How does a protein get a grip on a surface that is part grease and part charge? Our site has a helix that mixes acidic side chains with leucines, a valine and a tyrosine, and beside it a strand whose backbone offers hydrogen bonds. A binder has to cover the nonpolar parts while leaving the polar groups a partner or access to water.

The target is a polymerase nucleotidyl transferase domain-containing protein from Rhodospirillales, possibly just one domain of it: MKTVQDILPPDQAAQVVAYKAAVERELPGRVARVVLFGSRARGDATEDSDYDLAVYVRDMGDRLAVGETLSDAAYEYVLRGVFIRAIPFPASELEQEPHSELAENIAHDGVVVQ

The binder is a nanobody, and it starts as: EVQLVESGGGLVQPGGSLRLSCAASGGTGRVTVAGWFRQAPGKEREFVAAIKLSSGSTAYADSVKGRFTISADNSKNTAYLQMNSLKPEDTAVYYCAKFSFFSGLDWGQGTLVTVSS

Predicted starting complex, target first:
């Protein structure tokens, strides 16, 4: 299985891995998987591209509240010019066929963070 | 589809002031961070200032701290950068950036600030 260390420059991979660790601290025991997708996963990103992350969450509850937690964790990276768009998904979707264009793109292009 | 339009750039003498505006229109999702970056010719784009819209918390690059102030008017979907005590080193194209939960990062097209005698 490919990981972000296999496809990103080491400094960029380190930022994404550090972000995952920060999210795991904010949502202890609830992060099933983090998947990089979009242009950075496909290899066609520009300097202006964000890092698109799908965060698969156990016991999601209020998805908007989880999303705010993910966004708050991303703020310090903005100060470094690293833009992380983290979208929460129920962890159950890891075992399902994609049912949206976004889910299809993640399944097709996604690269695991770890 | 958020569109960001910067305004307020121009030519100003050292020690002068300018106020940049970044108006957002269209699009969906809640903007969580607004910020300003700048790029001088031949240099990499650098962070200038950011504001977290939920709390009003601000951050500044060391080179502008005490001279620049970022603010936001959420009712107008507009972020501002007040630039005082301008120096020739501040000459750059200034880019507005807004980050929202579902739509991600959006950049403006830039506004030129020239600080020269």
């Amino acid at each position: 299985m490919k990981t972000v260390q296999d496809i990103l420059p080491p400094d960029q991979a380190a930022q994404v891995v550090a972000y995952k660790a920060a999210v795991e601290r904010e949502l202890p025991g609830r992060v099933a998987r983090v998947v990089l997708f979009g242009s950075r996963a496909r290899g066609d990103a520009t300097e202006d591209s964000d890092y698109d992350l799908a965060v698969y969450v156990r016991d999601m509850g209020d998805r908007l509240a989880v999303g705010e937690t993910l966004s708050d964790a991303a703020y310090e990276y903005v100060l470094r010019g690293v833009f992380i768009r983290a979208i929460p998904f129920p962890a159950s979707e890891l075992e399902q066929e994609p049912h949206s264009e976004l889910a299809e793109n993640i399944a097709h292009d996604g690269v695991v963070v770890q | 589809e958020v569109q960001l339009v910067e305004s307020g750039g121009g030519l100003v003498q050292p020690g002068g002031s300018l106020r940049l505006s970044c108006a957002a229109s269209g699009g969906t999702g809640r903007v969580t961070v607004a910020g300003w970056f700048r790029q001088a010719p031949g240099k990499e784009r650098e962070f200038v200032a950011a504001i977290k819209l939920s709390s009003g918390s601000t951050a500044y690059a060391d080179s502008v701290k005490g001279r620049f102030t970022i603010s936001a008017d959420n009712s107008k979907n507009t972020a501002y950068l007040q630039m005082n005590s301008l120096k020739p080193e501040d000459t750059a194209v200034y880019y507005c950036a807004k980050f929202s939960f579902f739509s991600g990062l959006d950049w403006g097209q830039g506004t030129l600030v020239t600080v020269s005698s």

Numbering runs sequentially along each chain and follows no antibody scheme. Every structure and every shift in binding here comes from a computational model judging predicted interfaces, with nothing measured.

At the outset, the nanobody's CDR1 and CDR2 loops lie along the target helix, from E68 to L79. CDR3 reaches from that helix to the strand around target R85, and framework aromatics gather near target F83. Each round changes the best design so far and is compared with it.

## Round 1: L105->I

We begin in CDR3 with L105->I, and computed binding goes up. The leucine lies against target F83 and D50, with a backbone hydrogen bond to D50. Isoleucine keeps only the contact with F83. A shorter list of contacts does not explain a gain, though branching closer to the backbone may suit the local shape. We carry I105 forward.

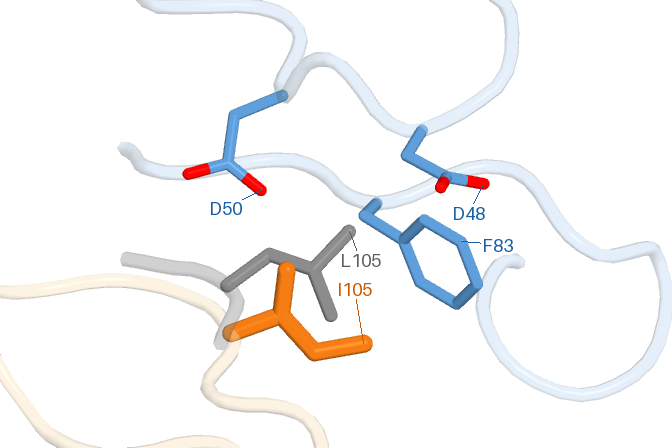
L105->I beside target D48, D50 and F83, with the old side chain in gray, the new one in orange and the target's residues in blue. Dashes in these pictures mark polar contacts in a single prediction; only those that persist from model to model count as bonds in the text.

## Round 2: V33->Y

In CDR1, V33->Y is predicted to be about neutral. Valine touches target Y75, while tyrosine reaches both Y75 and V78. Binder A50 also settles against Y75 and hydrogen-bonds to it through its backbone. So there is room for a ring, but the added contacts bring no clear advantage, and V33 stays.

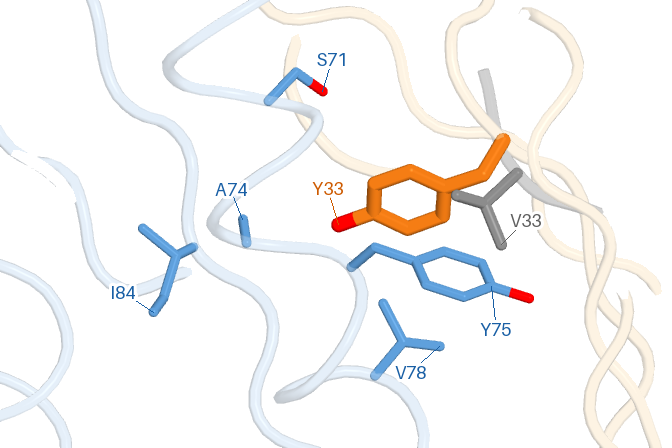
V33->Y with target S71, A74, Y75, V78 and I84.

## Round 3: F101->I

Back in CDR3, F101->I is favored by the calculation. In the best design so far, the phenylalanine spreads over target L64, G67, E68 and S71. Isoleucine covers just G67 and E68. Glycine leaves a shallow hollow on a helix, and a compact aliphatic group may fit it with less crowding of the polar neighbors. I101 joins I105 in the design.

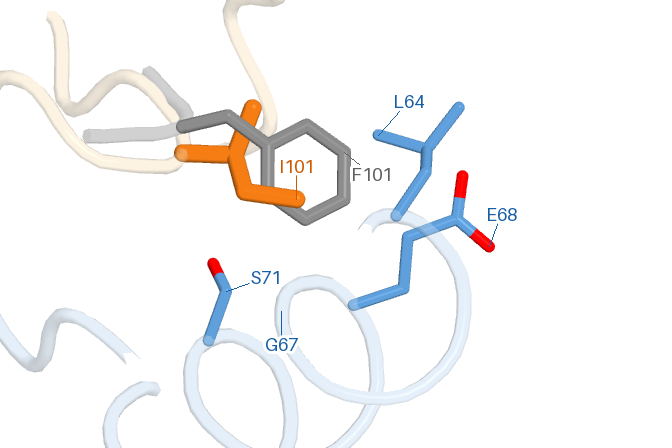
F101->I against target L64, G67, E68 and S71.

## Round 4: K52->I + I105->K

Now we pair CDR2 and CDR3 changes, K52->I + I105->K, and the design ranks far lower. Beforehand, binder K52 forms a salt bridge with target D72 and leans on Y75, while I105 rests on target F83. Afterwards, the model cannot place the nanobody reliably, so there are no new contacts to read. Removing a salt bridge could be costly, as could putting a charge against a phenyl ring. This round cannot separate the two, and neither change is kept.

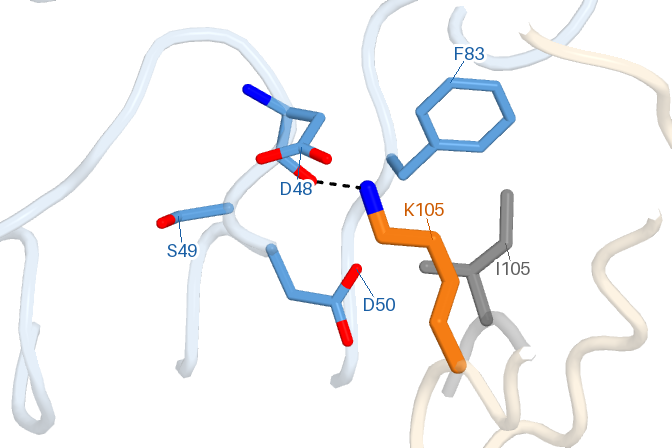
The I105->K change near target D48, S49, D50 and F83.

## Round 5: K52->L

With K52->L alone, the modelled interaction is about as strong as before. Leucine gives up the salt bridge to target D72 but stays on Y75. Elsewhere, binder R30 gains contact with target E68, and the backbones of binder A50 and S57 hydrogen-bond to Y75. The salt bridge therefore looks dispensable. That casts suspicion on I105->K in the previous round, although leucine is an imperfect stand-in for isoleucine. We keep K52.

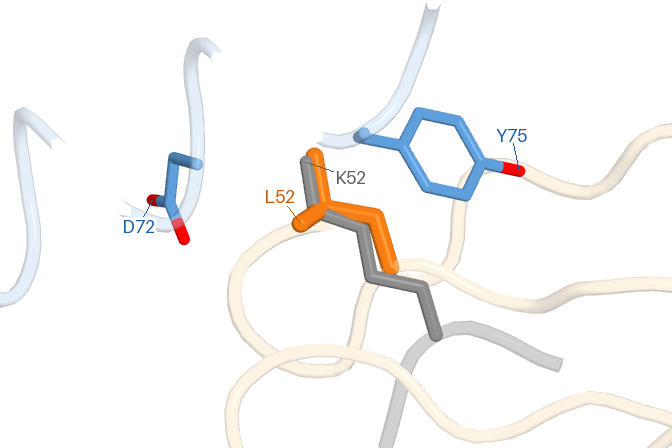
K52->L next to target D72 and Y75.

## Round 6: F99->R + I105->V

Two CDR3 changes, F99->R + I105->V, are together predicted to be deleterious. Binder F99 sits on the nonpolar target residues V78 and I84. Arginine trades that packing for a hydrogen bond to the I84 backbone. Valine at 105 still touches target F83 and adds a backbone hydrogen bond to D50. New hydrogen bonds may be poor payment for a charge in a greasy patch, but the smaller valine could also contribute. Both changes are dropped.

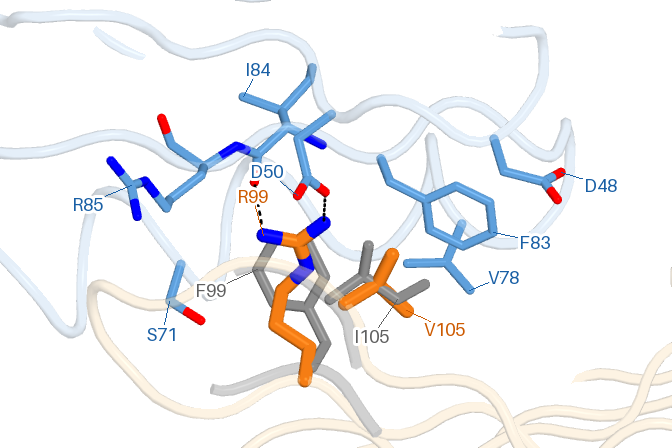
F99->R + I105->V among target D48, D50, S71, V78, F83, I84 and R85.

## Round 7: I105->V

Taking I105->V by itself leaves computed binding essentially level. Valine meets target F83 just as isoleucine does. Meanwhile, binder R30 picks up contact with target E68, and binder F99 slips off target I84. Since valine is tolerated, arginine at 99 becomes the likelier cause of the loss in round 6. I105 remains.

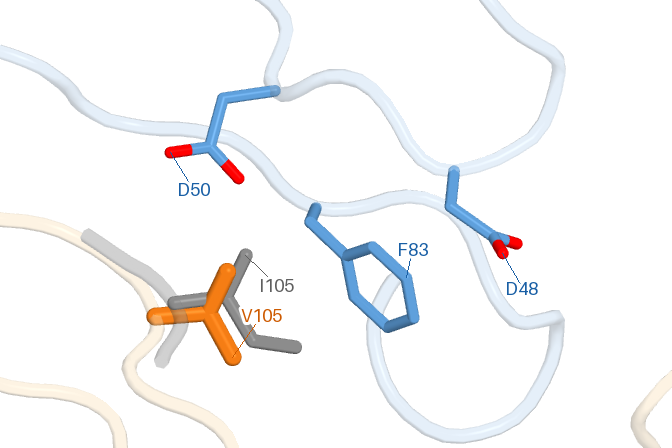
I105->V with target D48, D50 and F83.

## Round 8: I101->V + F102->G

With I101->V + F102->G, both in CDR3, the modelled interaction gets weaker. Valine preserves the contacts of I101 with target G67 and E68. Glycine preserves the backbone hydrogen bond from position 102 to target R85, but the ring that covered L64, G67 and P88 is gone. That lost packing, perhaps with a floppier loop, is the natural suspect, though the changes come as a pair. We keep neither.

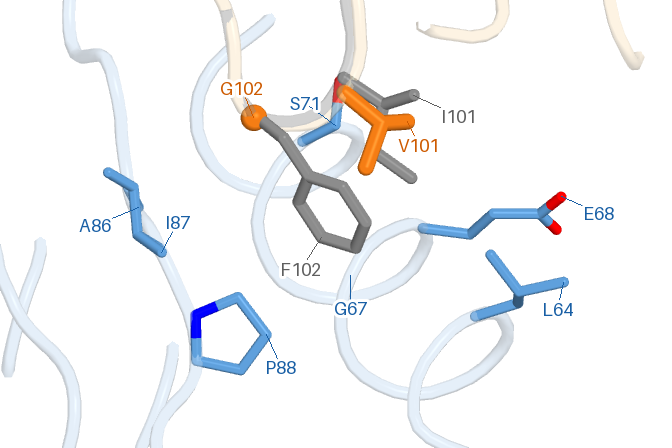
I101->V + F102->G facing target L64, G67, E68, S71, A86, I87 and P88.

## Round 9: S103->A

One step along CDR3, S103->A ranks about the same. Serine only grazes target D50 and R85, and so does alanine. The hydroxyl apparently does little at this edge of the interface, and the design keeps S103.

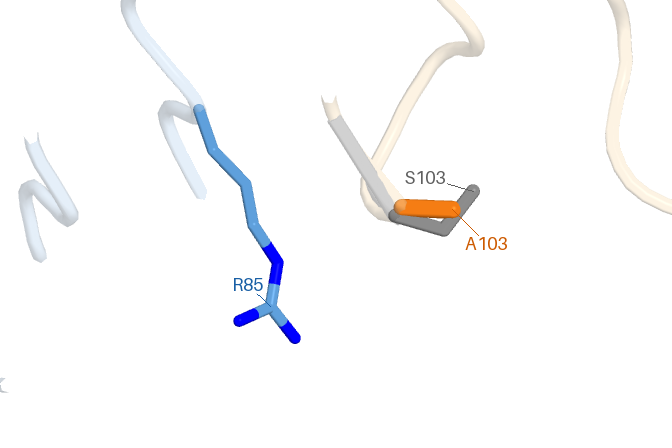
S103->A near target R85.

## Round 10: T32->L

The calculation is largely indifferent to T32->L in CDR1. Threonine hydrogen-bonds to target S71, whereas leucine makes only glancing contact with it. An exposed hydrogen bond competes with water, which may be why losing this one costs so little. T32 stays.

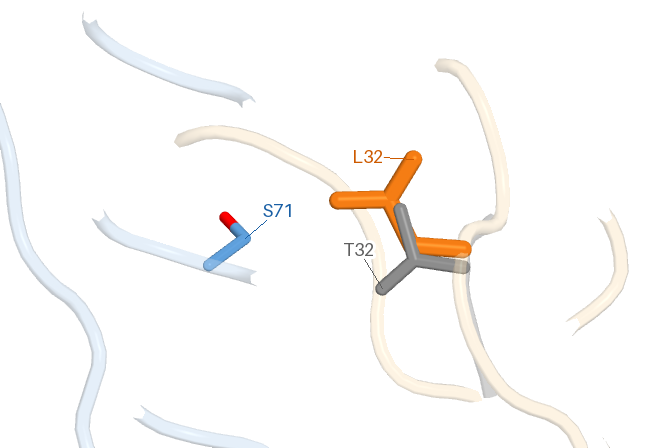
T32->L beside target S71.

## Round 11: S103->N

Returning to CDR3, S103->N has no clear effect on computed binding. An amide could in principle pair with target D50 or R85, yet asparagine stays on the fringe of both, just like serine. Being near a charged residue does not guarantee a bond to it. We leave S103 in place.

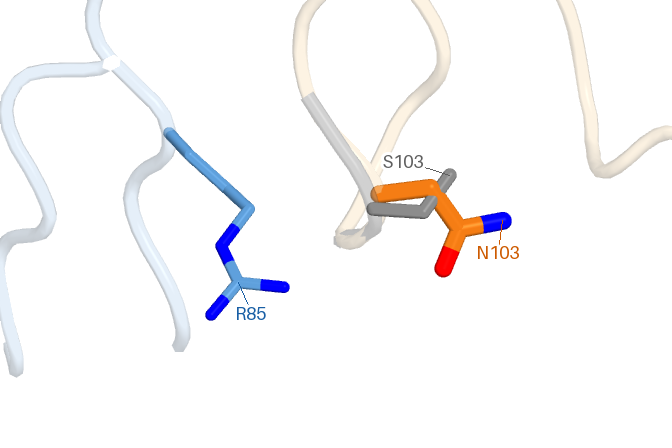
S103->N near target R85.

## Round 12: V33->A + F99->M

Combining CDR1 and CDR3 changes, V33->A + F99->M is predicted to be beneficial. Alanine keeps the contact that valine has with target Y75. At 99, phenylalanine touches target V78 and I84, while methionine lies along the helix on A74, Y75 and V78. Binder I105 now reaches V78 too, although binder A59 loses target L79.

A smaller residue at 33 may make room for a flexible, nonpolar methionine to follow the helix surface. Neither change is tested alone, so the credit belongs to the pair, and both go forward.

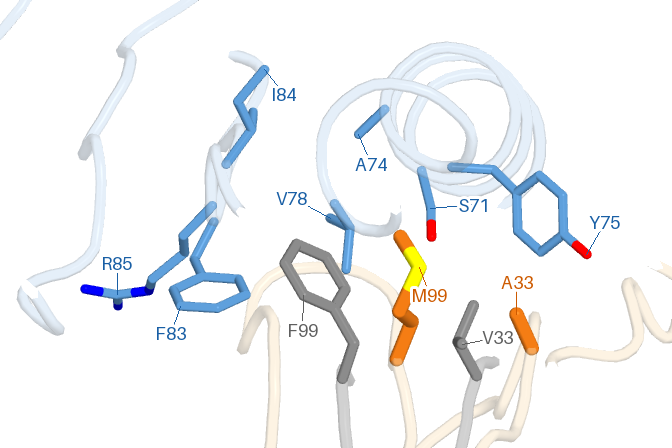
V33->A + F99->M with target S71, A74, Y75, V78, F83, I84 and R85.

## Round 13: F102->Q

On this new background, F102->Q in CDR3 sends computed binding sharply down. The phenylalanine nestles among target R63, L64, G67 and P88, and its backbone hydrogen-bonds to R85. Glutamine loses all of this apart from a faint touch on L64. Binder S103 gains a backbone bond to R85 and binder F37 meets target V78, but these do not compensate.

This single change supports our reading of round 8. Neither glycine nor a polar amide seems able to replace a broad nonpolar ring between helix and strand. F102 is retained.

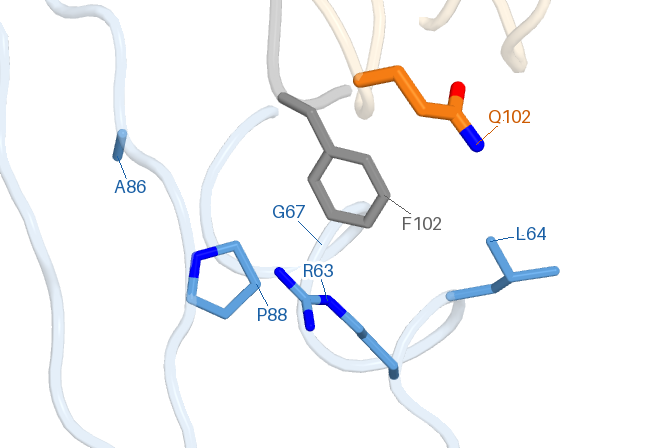
F102->Q among target R63, L64, G67, A86 and P88.

## Round 14: T32->Y

In CDR1, T32->Y comes out roughly neutral in the calculation. Threonine both touches and hydrogen-bonds to target S71, and tyrosine keeps only the touch. Binder K52 regains its salt bridge to target D72, which is absent in the best design so far. However, binder R30 loses its bridge to E68, and binder M99 loses A74. These shifts may roughly cancel, and we stay with T32.

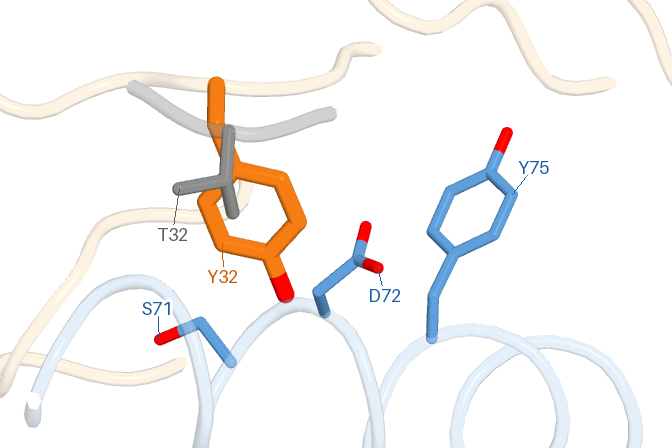
T32->Y with target S71, D72 and Y75.

## Round 15: R30->K

Also in CDR1, R30->K hardly moves the ranking. Arginine lies against target L64 and E68 and forms a salt bridge with E68. Lysine lets go of L64 but keeps both interactions with E68. Either positive side chain seems adequate, and R30 remains.

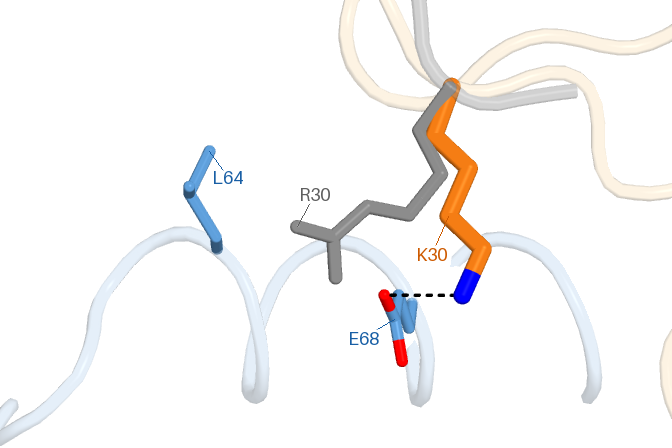
R30->K beside target L64 and E68.

## Round 16: S54->R

In CDR2, S54->R leaves the modelled interaction much as it is. Serine just brushes target D72. Arginine reaches over to form a salt bridge with E68, while binder T32 loses its packing against target S71. E68 already has binder R30 as a partner, so a second charge may add little. S54 stays.

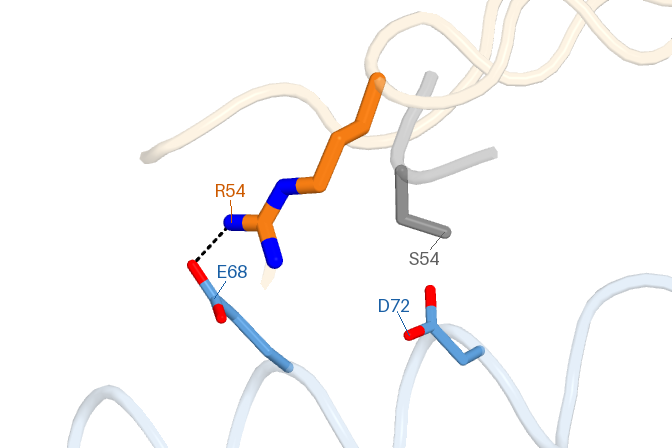
S54->R near target E68 and D72.

## The resulting design

The best design overall comes from round 12 and carries V33->A + F99->M + F101->I + L105->I. It ranks far higher than the start, and its predicted interface is confident.

Its sequence is: EVQLVESGGGLVQPGGSLRLSCAASGGTGRVTAAGWFRQAPGKEREFVAAIKLSSGSTAYADSVKGRFTISADNSKNTAYLQMNSLKPEDTAVYYCAKMSIFSGIDWGQGTLVTVSS

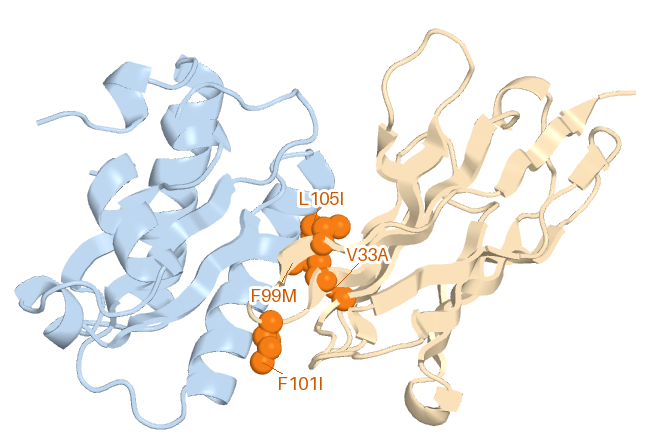
The whole final complex, with the target in pale blue, the binder in pale orange and the side chains that differ from the start as orange spheres.

So what does this target want? The predictions favor well-fitted nonpolar side chains, above all in CDR3. Binder position 102 needs something like phenylalanine to span target R63, L64, G67 and P88, with its backbone bonded to R85. At 101, isoleucine is preferred to phenylalanine over target G67 and E68. Methionine at 99, together with alanine at 33, suits the patch formed by target A74, Y75 and V78. At 105, isoleucine or valine serves against target F83. Binder F37 and W107 also cover F83, while binder F47, A50 and K52 cover Y75 and L79 between them, though of these only K52 is varied here.

The polar rim is more forgiving. Arginine or lysine at binder 30 pairs with target E68, and the substitutions tried singly at 32, 52, 54 and 103 make little predicted difference. Binder E44 sits near the like charge of target E47, with untested consequences.

The calculations argue against giving up the ring at 102 and, less directly, against placing a positive charge at 99 or 105. They show no clear reward for extra bulk or an extra salt bridge at the rim. What they favor is a snug, uncharged fit over the target's nonpolar patches.